The starting design is an antibody Fv set against a phage tail assembly chaperone-like domain-containing protein from Pseudomonas, of which the sequence here may be a single domain. All structures and changes in binding described here are a computational model's predictions, and none has been observed experimentally.

Target: MNDVSIDVFPSLIPSKEGLELLEWSSIRVRRDQLLRETDHTQVQDCPLSDVQRTQAAAYRKLLRDVPQDVGDPFTVVWPEMPAFLQYSK

Starting design: VH: QVQLVQSGAEVKKPGSSVKVSCKASGYSLSLYYIHWVRQAPGQGLEWIGWILPIFSQTEYNEKFKGKATITADESTNTAYMELSSLRSEDTAVYYCARPEEGRRIAYWGQGTLVTVSS VL: DIQMTQSPSTLSASVGDRVTITCRSSQSLLSYYGNNFLEWYQQKPGKAPKLLIYKASNLQSGVPARFSGSGSGTEFTLTISSLQPDDFATYYCFQRYSLPYTFGQGTKVEVK

A model of the two together, with the target as the first chain:
């Protein structure tokens, strides 16, 4: 019976609340990184079309709203980054 | 005035397909999720999926993957749901719906009855 | 998938009665940020659902004050303080906590 490994392993597993906290921390880190990678789209001099500006703004708003609008952090569906931003990273 | 107006009732044979439309007015479709929900006769409500039109990004209830395809056309401000390989158990009223602030689903289309009979 | 179970399935009531409908979820709907992702809908025959309550207890704009929602986590209640003729309908709870989103099976409130 390998109860020692199992007991140690279960006592090292965070509670449900602890796992959710860790996942939300990871989500916030990813959100903040994606916002930083797209900050340049918000300056007046950025050479974007009106459509590109709308898409960038919409993407960033969806990112900012994730913590308020998502219940289960493990089923987050991230908004897709607009294609014109994926190659300029 | 936000409104969602759906296409009319359809009567279809088994094995065929149908495409239900949901035309938005009073707002631009692009930045709001459009949900699809069905209700079989005498039954409760089932969530099918959603689309976020600006990115053409969709999510489906696994039960409806392969059955339903959700699309949107921003130029006509219209969302669509296509049901393929229709069977008699696909007979239902199909609703499109849009969230309000905080993503609660507040605006509903009038529903489209799809009847599948041989 | 989160299963939503309503009780009762059918309820007979008279105008003026206090009506209580219960919804249980198979998992907690309470987010880390303290929101319950639970909504209540009213549906009349041949009509689309109408949102009554969101985040378990917030009254949607334009909904009469006789409607209220309570509960947290896995158990929720919709209350109609004094039933009116317009309130005979079917009521659904709906979870928007986790994909796929799911409805309860419905509670029909009908004339006694």
């Amino acid at each position: 019976m390998n109860d020692v490994s199992i007991d140690v392993f279960p006592s090292l597993i965070p509670s449900k609340e602890g796992l959710e906290l860790l996942e939300w921390s990871s989500i916030r880190v990813r959100r903040d990184q994606l916002l930083r990678e797209t900050d340049h789209t918000q300056v007046q001099d950025c050479p974007l079309s009106d459509v590109q500006r709308t898409q960038a703004a919409a993407y960033r708003k969806l990112l900012r709203d994730v913590p308020q609008d998502v219940g289960d952090p493990f089923t987050v569906v991230w908004p897709e980054m607009p294609a014109f931003l994926q190659y300029s990273k | 005035q936000v409104q969602l107006v759906q296409s009319g009732a359809e009567v279809k044979k088994p094995g065929s397909s149908v495409k239900v439309s949901c035309k938005a007015s009073g707002y631009s479709l692009s930045l709001y999720y459009i949900h699809w929900v069905r209700q079989a006769p005498g039954q409760g409500l089932e969530w099918i999926g959603w689309i976020l039109p600006i990115f053409s990004q969709t999510e489906y209830n696994e039960k409806f993957k392969g059955k339903a395809t959700i699309t949107a056309d921003e130029s006509t401000n219209t969302a669509y749901m296509e049901l393929s390989s229709l069977r008699s158990e696909d007979t239902a009223v199909y609703y499109c719906a849009r969230p309000e602030e905080g993503r609660r689903i507040a605006y509903w289309g009038q529903g489209t009855l799809v009847t599948v009979s041989s | 998938d989160i299963q939503m179970t309503q009780s009762p399935s059918t309820l007979s009531a008279s105008v003026g009665d206090r009506v209580t409908i219960t919804c249980r979820s198979s998992q907690s709907l309470l987010s880390y940020y303290g929101n319950n992702f639970l909504e209540w809908y009213q549906q009349k025959p041949g009509k689309a659902p109408k949102l009554l309550i969101y985040k378990a207890s917030n009254l949607q704009s334009g909904v009469p004050a006789r409607f209220s929602g309570s509960g947290s986590g896995t158990e929720f209640t919709l209350t109609i303080s004094s039933l009116q003729p317009d309130d005979f309908a079917t009521y659904y709870c709906f979870q928007r906590y986790s994909l796929p989103y799911t409805f309860g099976q419905g509670t029909k409130v009908e004339v006694k």

Numbering is sequential along each chain. The prefixes H: and L: mark the binder's heavy and light chains, and residues without a prefix belong to the target.

CDR-H2 lies across a target helix and the loop beyond it. H:Ile54 packs on Gln55, H:Leu52 on Leu62, and H:Phe55 on Tyr59, Leu62 and Pro82. H:Trp50 and H:Glu59 meet Val77, while H:Gln57 hydrogen-bonds to the backbone of Trp78 and Glu80. From CDR-H3, H:Arg103 forms a salt bridge with Asp69.

The light chain covers the helix bearing Leu21, Trp24 and Arg28 with L:Tyr32 and L:Tyr33. It meets the stretch from Asp69 to Asp72 through L:Ser31, L:Phe37, L:Tyr97 and L:Ser98. Each variant is compared with the parent sequence, meaning the best design up to that point.

L:Y97E, in CDR-L3, gives a far poorer predicted binder. The tyrosine packs on Gly71 and Asp72, makes a backbone-to-backbone hydrogen bond with Asp72 and also bonds to Glu20. With glutamate, the model finds no reliable placement. Removing the ring and putting a negative charge near two acidic residues probably both do harm. The parent sequence stays.

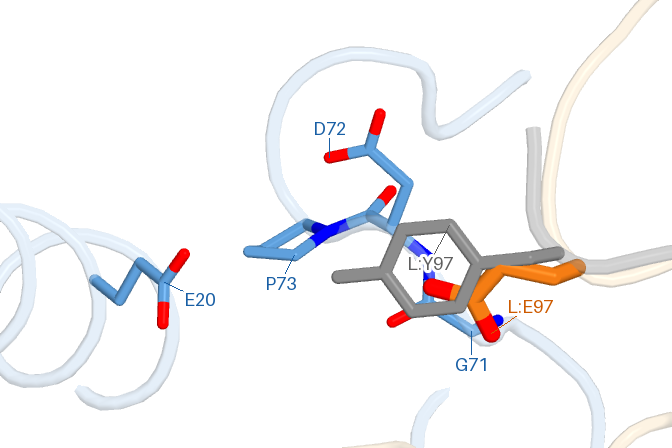
L:Y97E beside target Glu20, Gly71, Asp72 and Pro73, with the old side chain gray, the new one orange and the target's residues blue. These views use one predicted model apiece and draw its polar contacts as dashes; the discussion ignores those that don't recur across predictions.

With H:L31E + L:S31Q, the modelled interface improves greatly. Both edits sit in the first CDR of their chains. L:Ser31 packs only on Gly71, whereas the longer glutamine also reaches Trp24 and hydrogen-bonds to the backbone of Pro67 and Val70. H:Glu31 settles against Ala58, which the leucine only grazes. H:Ile54 gains Thr54, and L:Tyr33 loses Pro67. The new backbone bonds are a plausible cause, though this variant cannot separate the edits. Both are carried forward.

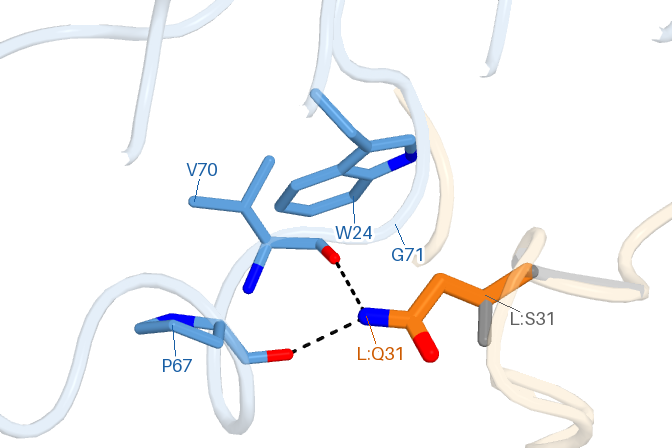
L:S31Q with target Trp24, Pro67, Val70 and Gly71.

H:R103K makes the design more likely to bind, by the model. In CDR-H3, lysine keeps the arginine's packing and salt bridge with Asp69, while L:Arg96 loses a hydrogen bond to that residue's backbone. The smaller charged group may fit more easily, but the contacts do not explain the gain. The lysine joins the parent sequence.

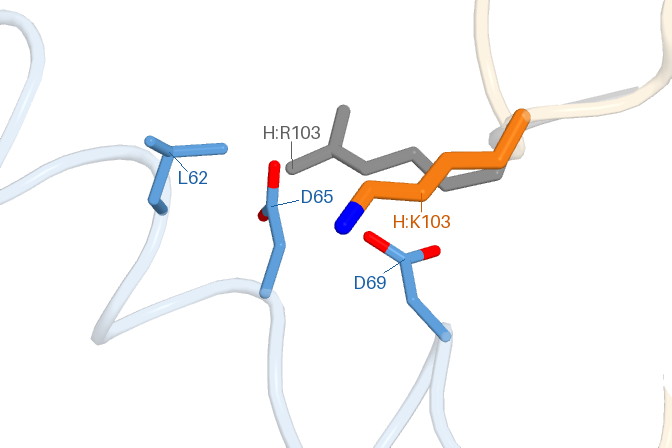
H:R103K near target Leu62, Asp65 and Asp69.

Next door, H:G102A leaves the modelled interface about as good as before. Glycine and alanine both merely brush Asp69, so the added methyl group seems to find nothing useful to touch. Glycine is retained.

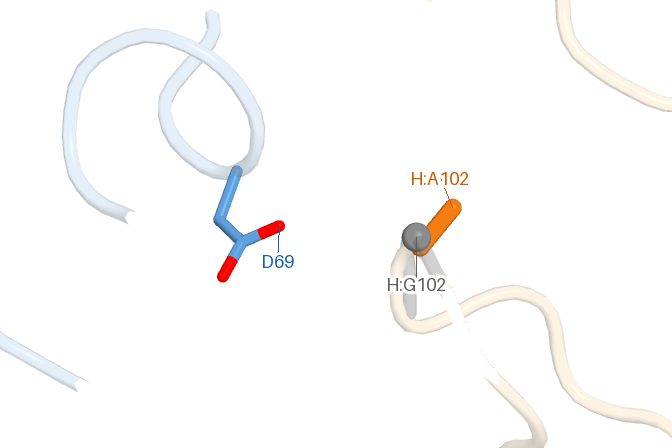
H:G102A beside target Asp69.

The modelled interface deteriorates sharply with H:F55Y. In the parent sequence, this CDR-H2 phenylalanine packs on Gln55, Ala58, Tyr59 and Pro82. Tyrosine adds hydrogen bonds to the backbone of Gln55 and Tyr59, but no longer packs on Gln55 or Ala58, and H:Ile54 loses Thr54. Accommodating the hydroxyl may shift the ring at a cost that the new bonds cannot repay. The edit is dropped.

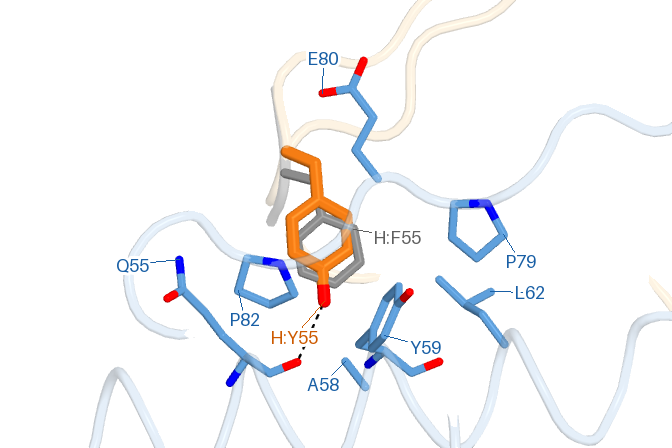
H:F55Y among target Gln55, Ala58, Tyr59, Leu62 and Pro82.

L:Y97L is much less likely to bind, by the model. The parent's tyrosine still lies on Gly71 and Asp72 and bonds to the Asp72 backbone, although its link to Glu20 has gone. Leucine yields no dependable arrangement of the complex. Since leucine is uncharged, this suggests that losing the flat ring is damaging in itself. Tyrosine stays.

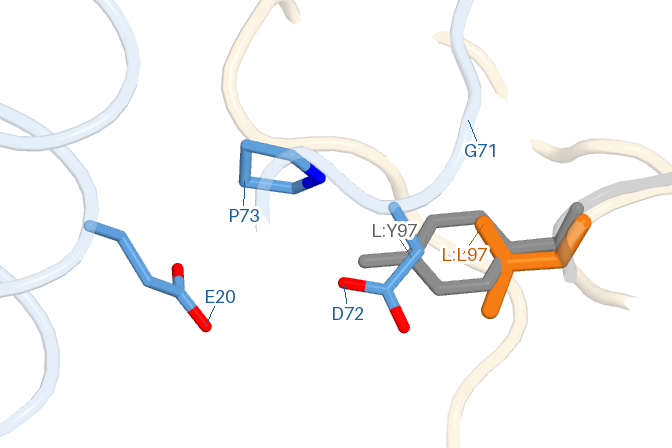
L:Y97L with target Glu20, Gly71, Asp72 and Pro73.

H:Y33V, in CDR-H1, is a poorer predicted binder. The tyrosine makes only glancing contact with Leu62, and valine makes no consistent contact with the target. So faint a contact explains little, and the ring may also support the neighbouring binder loops. The parent sequence is unchanged.

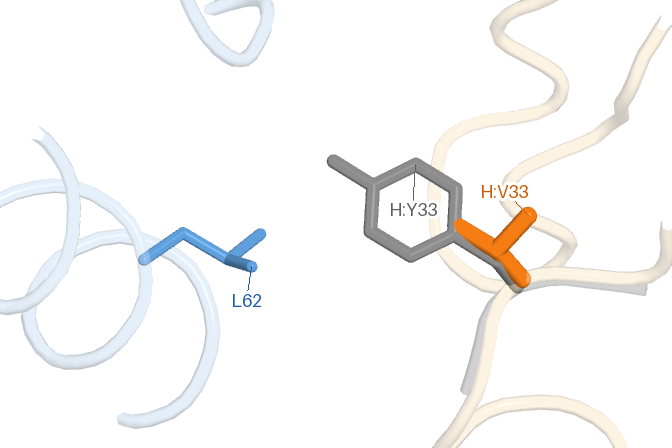
H:Y33V near target Leu62.

H:I54N + H:G102K causes the modelled interface to deteriorate badly. In CDR-H2, isoleucine packs on Thr54 and Gln55. Asparagine keeps Gln55 and adds hydrogen bonds to it, but loses Thr54. H:Lys102 only skims Asp69, as glycine does, and forms no salt bridge. The cost could lie in lost nonpolar packing, in crowding or stiffening CDR-H3, or in both. Neither edit is kept.

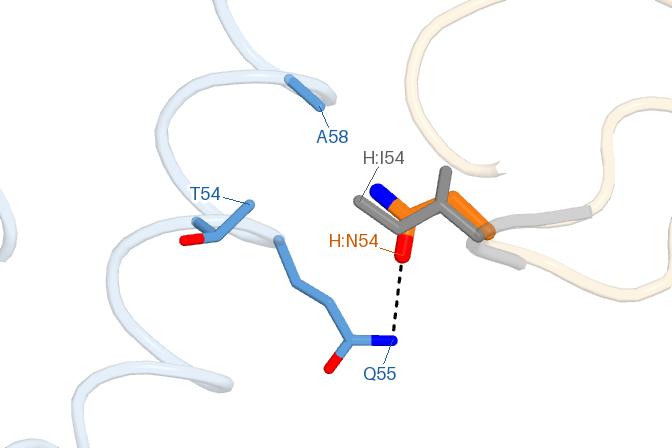
H:I54N against target Thr54, Gln55 and Ala58.

On its own, H:I54V makes the design less likely to bind, by the model. Valine is nonpolar and branched like isoleucine but one carbon smaller, and it holds Gln55 while letting go of Thr54. The reach needed to cover both helix residues appears to matter, so isoleucine remains.

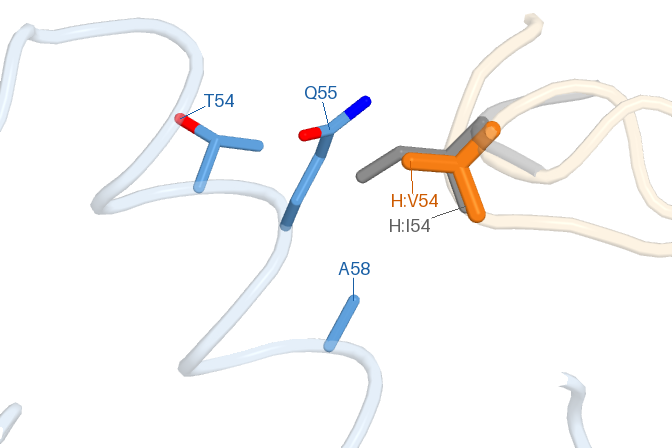
H:I54V against target Thr54, Gln55 and Ala58.

H:E31L + H:K103R, which restores two starting residues, gives a poorer predicted binder. Leucine only grazes Thr54 and Ala58, where glutamate packs on Ala58. Arginine touches Asp69 without the lysine's salt bridge, though L:Arg96 regains its bond to the Asp69 backbone. This variant differs from the start only by L:S31Q, and it seems to give back just part of the earlier gains, hinting that the glutamine contributes much of them. The parent sequence stands.

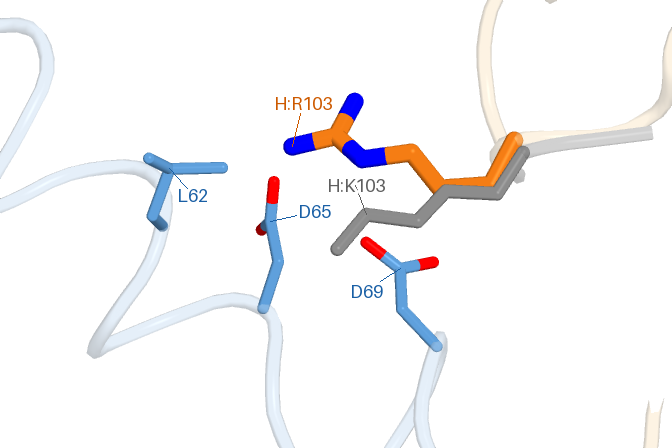
H:K103R near target Leu62, Asp65 and Asp69.

With H:F55V + L:Y32M, the design is about as likely to bind as its parent, by the model. Valine gives up the phenylalanine's contacts with Gln55, Ala58 and Tyr59, keeps Pro82 and adds Glu80. Around it, H:Leu52 gains Leu62 and Pro79, and H:Ile54 gains Pro82 while losing Thr54. In CDR-L1, methionine preserves the tyrosine's packing on Leu21 and Trp24 and extends to Glu17 and Glu20. L:Ser98 loses its hydrogen bond to Asp72. Gains and losses may cancel, and the pair is not adopted.

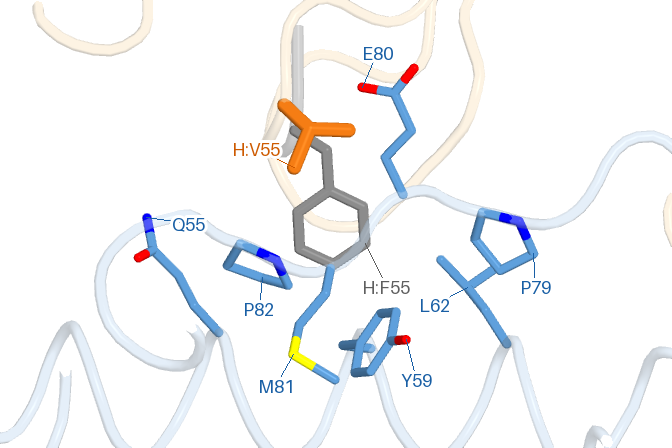
H:F55V with target Gln55, Tyr59, Leu62, Glu80 and Pro82.

L:F37L produces a much poorer predicted binder. This CDR-L1 phenylalanine spans Asp69, Val70 and Gly71, all of which leucine scarcely reaches. L:Gln31 also loses Trp24 and H:Ile54 loses Thr54, although L:Tyr33 recovers Pro67. A broad ring probably suits this stretch because glycine leaves the backbone open to close packing. Phenylalanine is kept.

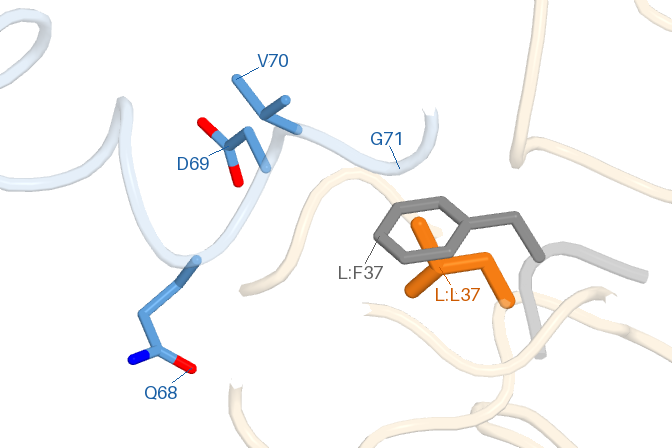
L:F37L over target Gln68, Asp69, Val70 and Gly71.

Under H:Q57N, the modelled interface deteriorates severely. The CDR-H2 glutamine hydrogen-bonds to the backbone of Trp78 and Glu80 and packs on Pro79 and Glu80. Asparagine carries the same amide on a chain one carbon shorter, and makes only marginal contact. The amide evidently needs the full length to reach its backbone partners. The edit is set aside.

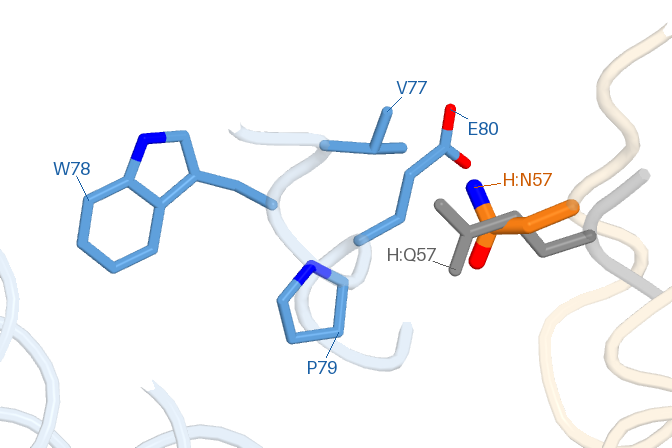
H:Q57N beside target Val77, Trp78, Pro79 and Glu80.

H:P99T, at the base of CDR-H3, is a better predicted binder. Neither proline nor threonine has a lasting contact with the target. Elsewhere, L:Tyr33 regains its packing on Pro67, and L:Lys55 in CDR-L2 forms a hydrogen bond to the Gln68 backbone. The effect is presumably indirect, with the loss of proline's constraint letting the loops settle differently. Threonine enters the parent sequence.

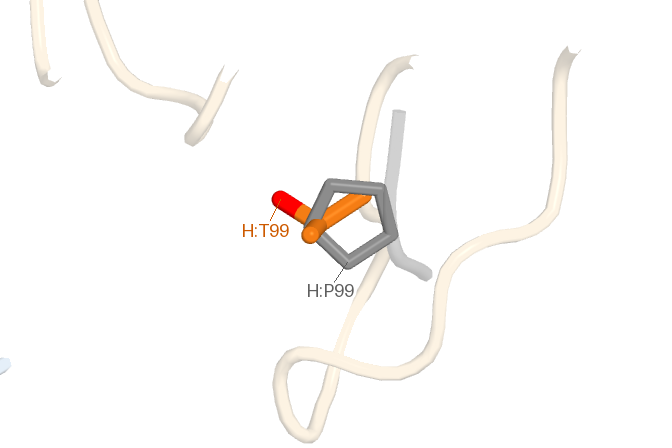
H:P99T, with no target residue close enough to be drawn.

H:Y32E + H:F55V neither improves nor worsens the modelled interface appreciably. H:Tyr32 in CDR-H1 has no regular target contact, and neither does the glutamate. H:Val55 again trades Gln55, Ala58 and Tyr59 for Glu80 while holding Pro82. H:Glu31 picks up Lys61 and Leu62, H:Leu52 packs on Leu62, and H:Ile54 loses both Thr54 and Gln55. Repacking by neighbours may offset the missing ring, though valine is again accompanied by another edit. Neither is carried forward.

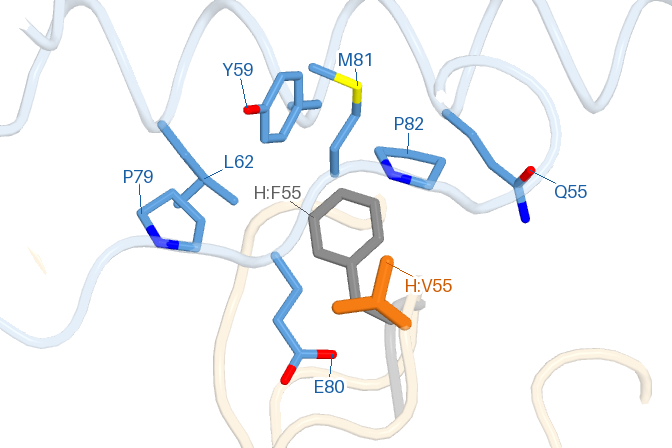
H:F55V with target Gln55, Tyr59, Leu62, Glu80 and Pro82.

L:Y97L, now made on the parent sequence containing H:Thr99, is far less likely to bind, by the model. This time leucine can be placed. It keeps Gly71 and the backbone bond with Asp72, but loses the tyrosine's packing on Asp72. The hydrogen bonds from L:Ser98 to Asp72 and from L:Lys55 to Gln68 also disappear. The backbone bond apparently cannot make up for the missing ring, and tyrosine stays.

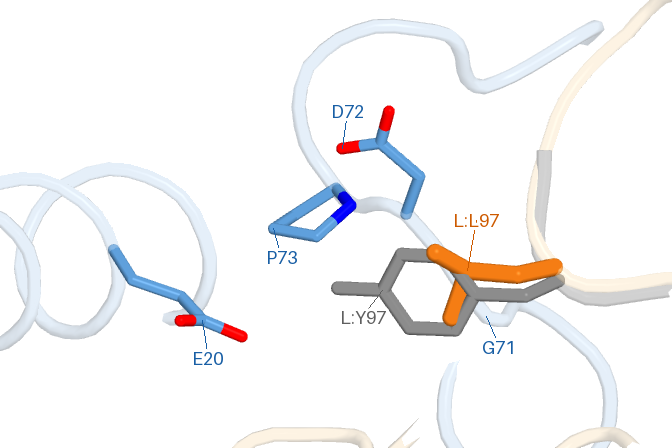
L:Y97L with target Glu20, Gly71, Asp72 and Pro73.

The modelled interface deteriorates greatly with H:Y33D + H:L52I. H:Tyr33 packs on Leu62 in the current parent, and aspartate loses that contact. H:Ile52 packs on Leu62, which H:Leu52 only brushes. H:Glu31 comes away from Ala58, while L:Arg96 bonds to the Asp69 backbone. The earlier result with H:Y33V makes the lost ring a likely contributor, but a share for the isoleucine cannot be excluded. Both edits are dropped.

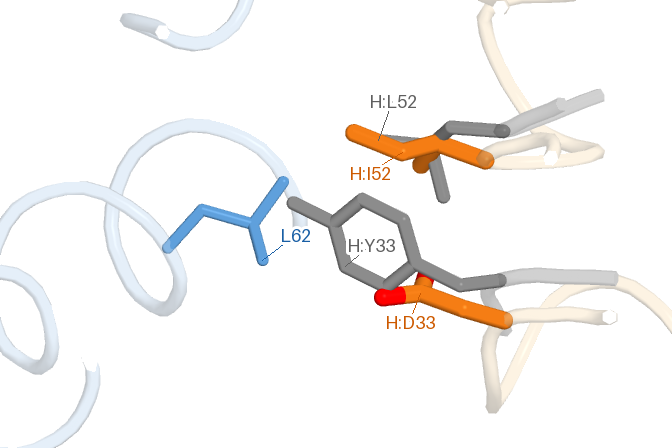
H:Y33D + H:L52I around target Leu62.

L:Y97W is about as good a predicted binder as the parent sequence. Tryptophan keeps the packing on Gly71 and Asp72 and the backbone bond, and also reaches Pro73. In exchange, L:Gln31 loses Gly71 and L:Ser98 loses its hold on Asp72. Set beside glutamate and leucine, this suggests that the position needs an aromatic face more than the tyrosine hydroxyl. With no clear gain, tyrosine is retained.

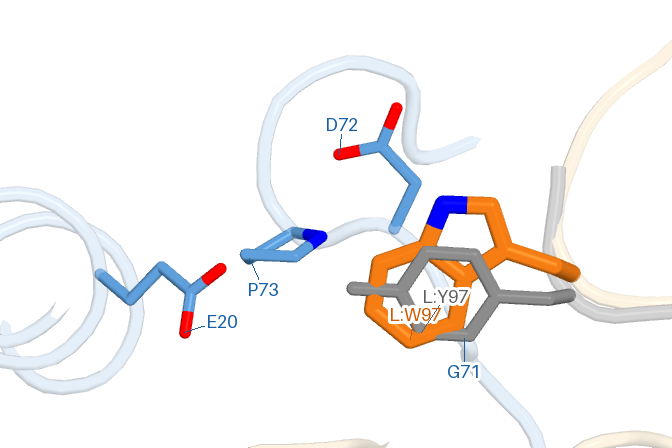
L:Y97W with target Glu20, Gly71, Asp72 and Pro73.

The best design overall carries H:L31E + H:P99T + H:R103K + L:S31Q. It is a far better predicted binder than the start, and its interface is modelled with confidence. In this structure H:Lys103 packs on Asp69 without a clear salt bridge, while H:Glu101 pairs with Lys61 but also lies near the like charge of Asp65.

Final design: VH: QVQLVQSGAEVKKPGSSVKVSCKASGYSLSEYYIHWVRQAPGQGLEWIGWILPIFSQTEYNEKFKGKATITADESTNTAYMELSSLRSEDTAVYYCARTEEGKRIAYWGQGTLVTVSS VL: DIQMTQSPSTLSASVGDRVTITCRSSQSLLQYYGNNFLEWYQQKPGKAPKLLIYKASNLQSGVPARFSGSGSGTEFTLTISSLQPDDFATYYCFQRYSLPYTFGQGTKVEVK

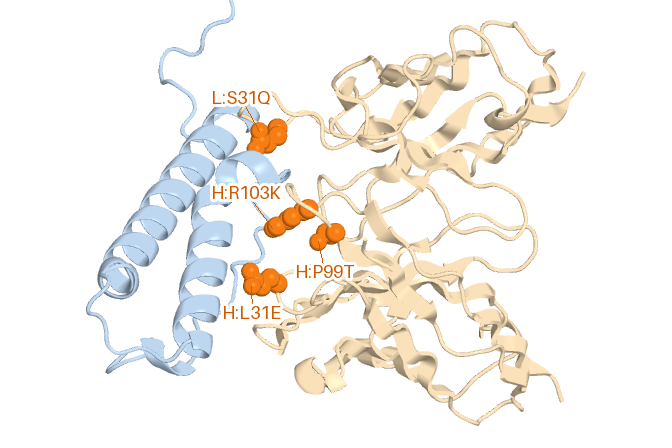
The whole final complex, with the target pale blue, the binder pale orange and side chains that differ from the start shown as orange spheres.

Against this target, the predictions favor aromatic rings over the stretch from Asp69 to Asp72, with phenylalanine at L:37 and tyrosine or tryptophan at L:97. They also favor glutamines long enough to reach exposed target backbone, with H:57 bonding to Trp78 and Glu80, and probably L:31 bonding to Pro67 and Val70. Along the helix from Thr54 to Leu62, the preferred residues are isoleucine at H:54, tyrosine at H:33 and phenylalanine at H:55, where valine is tolerated in the pairs tried. In CDR-H3, lysine is favored over arginine at H:103 beside Asp69, and threonine over proline at H:99, away from the target.

The predictions argue against replacing the rings at L:37, L:97 or H:33 with smaller side chains, and against an acid near Glu20 and Asp72. They also discourage shortening H:54 or H:57 and adding a hydroxyl to H:Phe55. On this surface, extra hydrogen bonds are not expected to help when they come at the expense of close packing.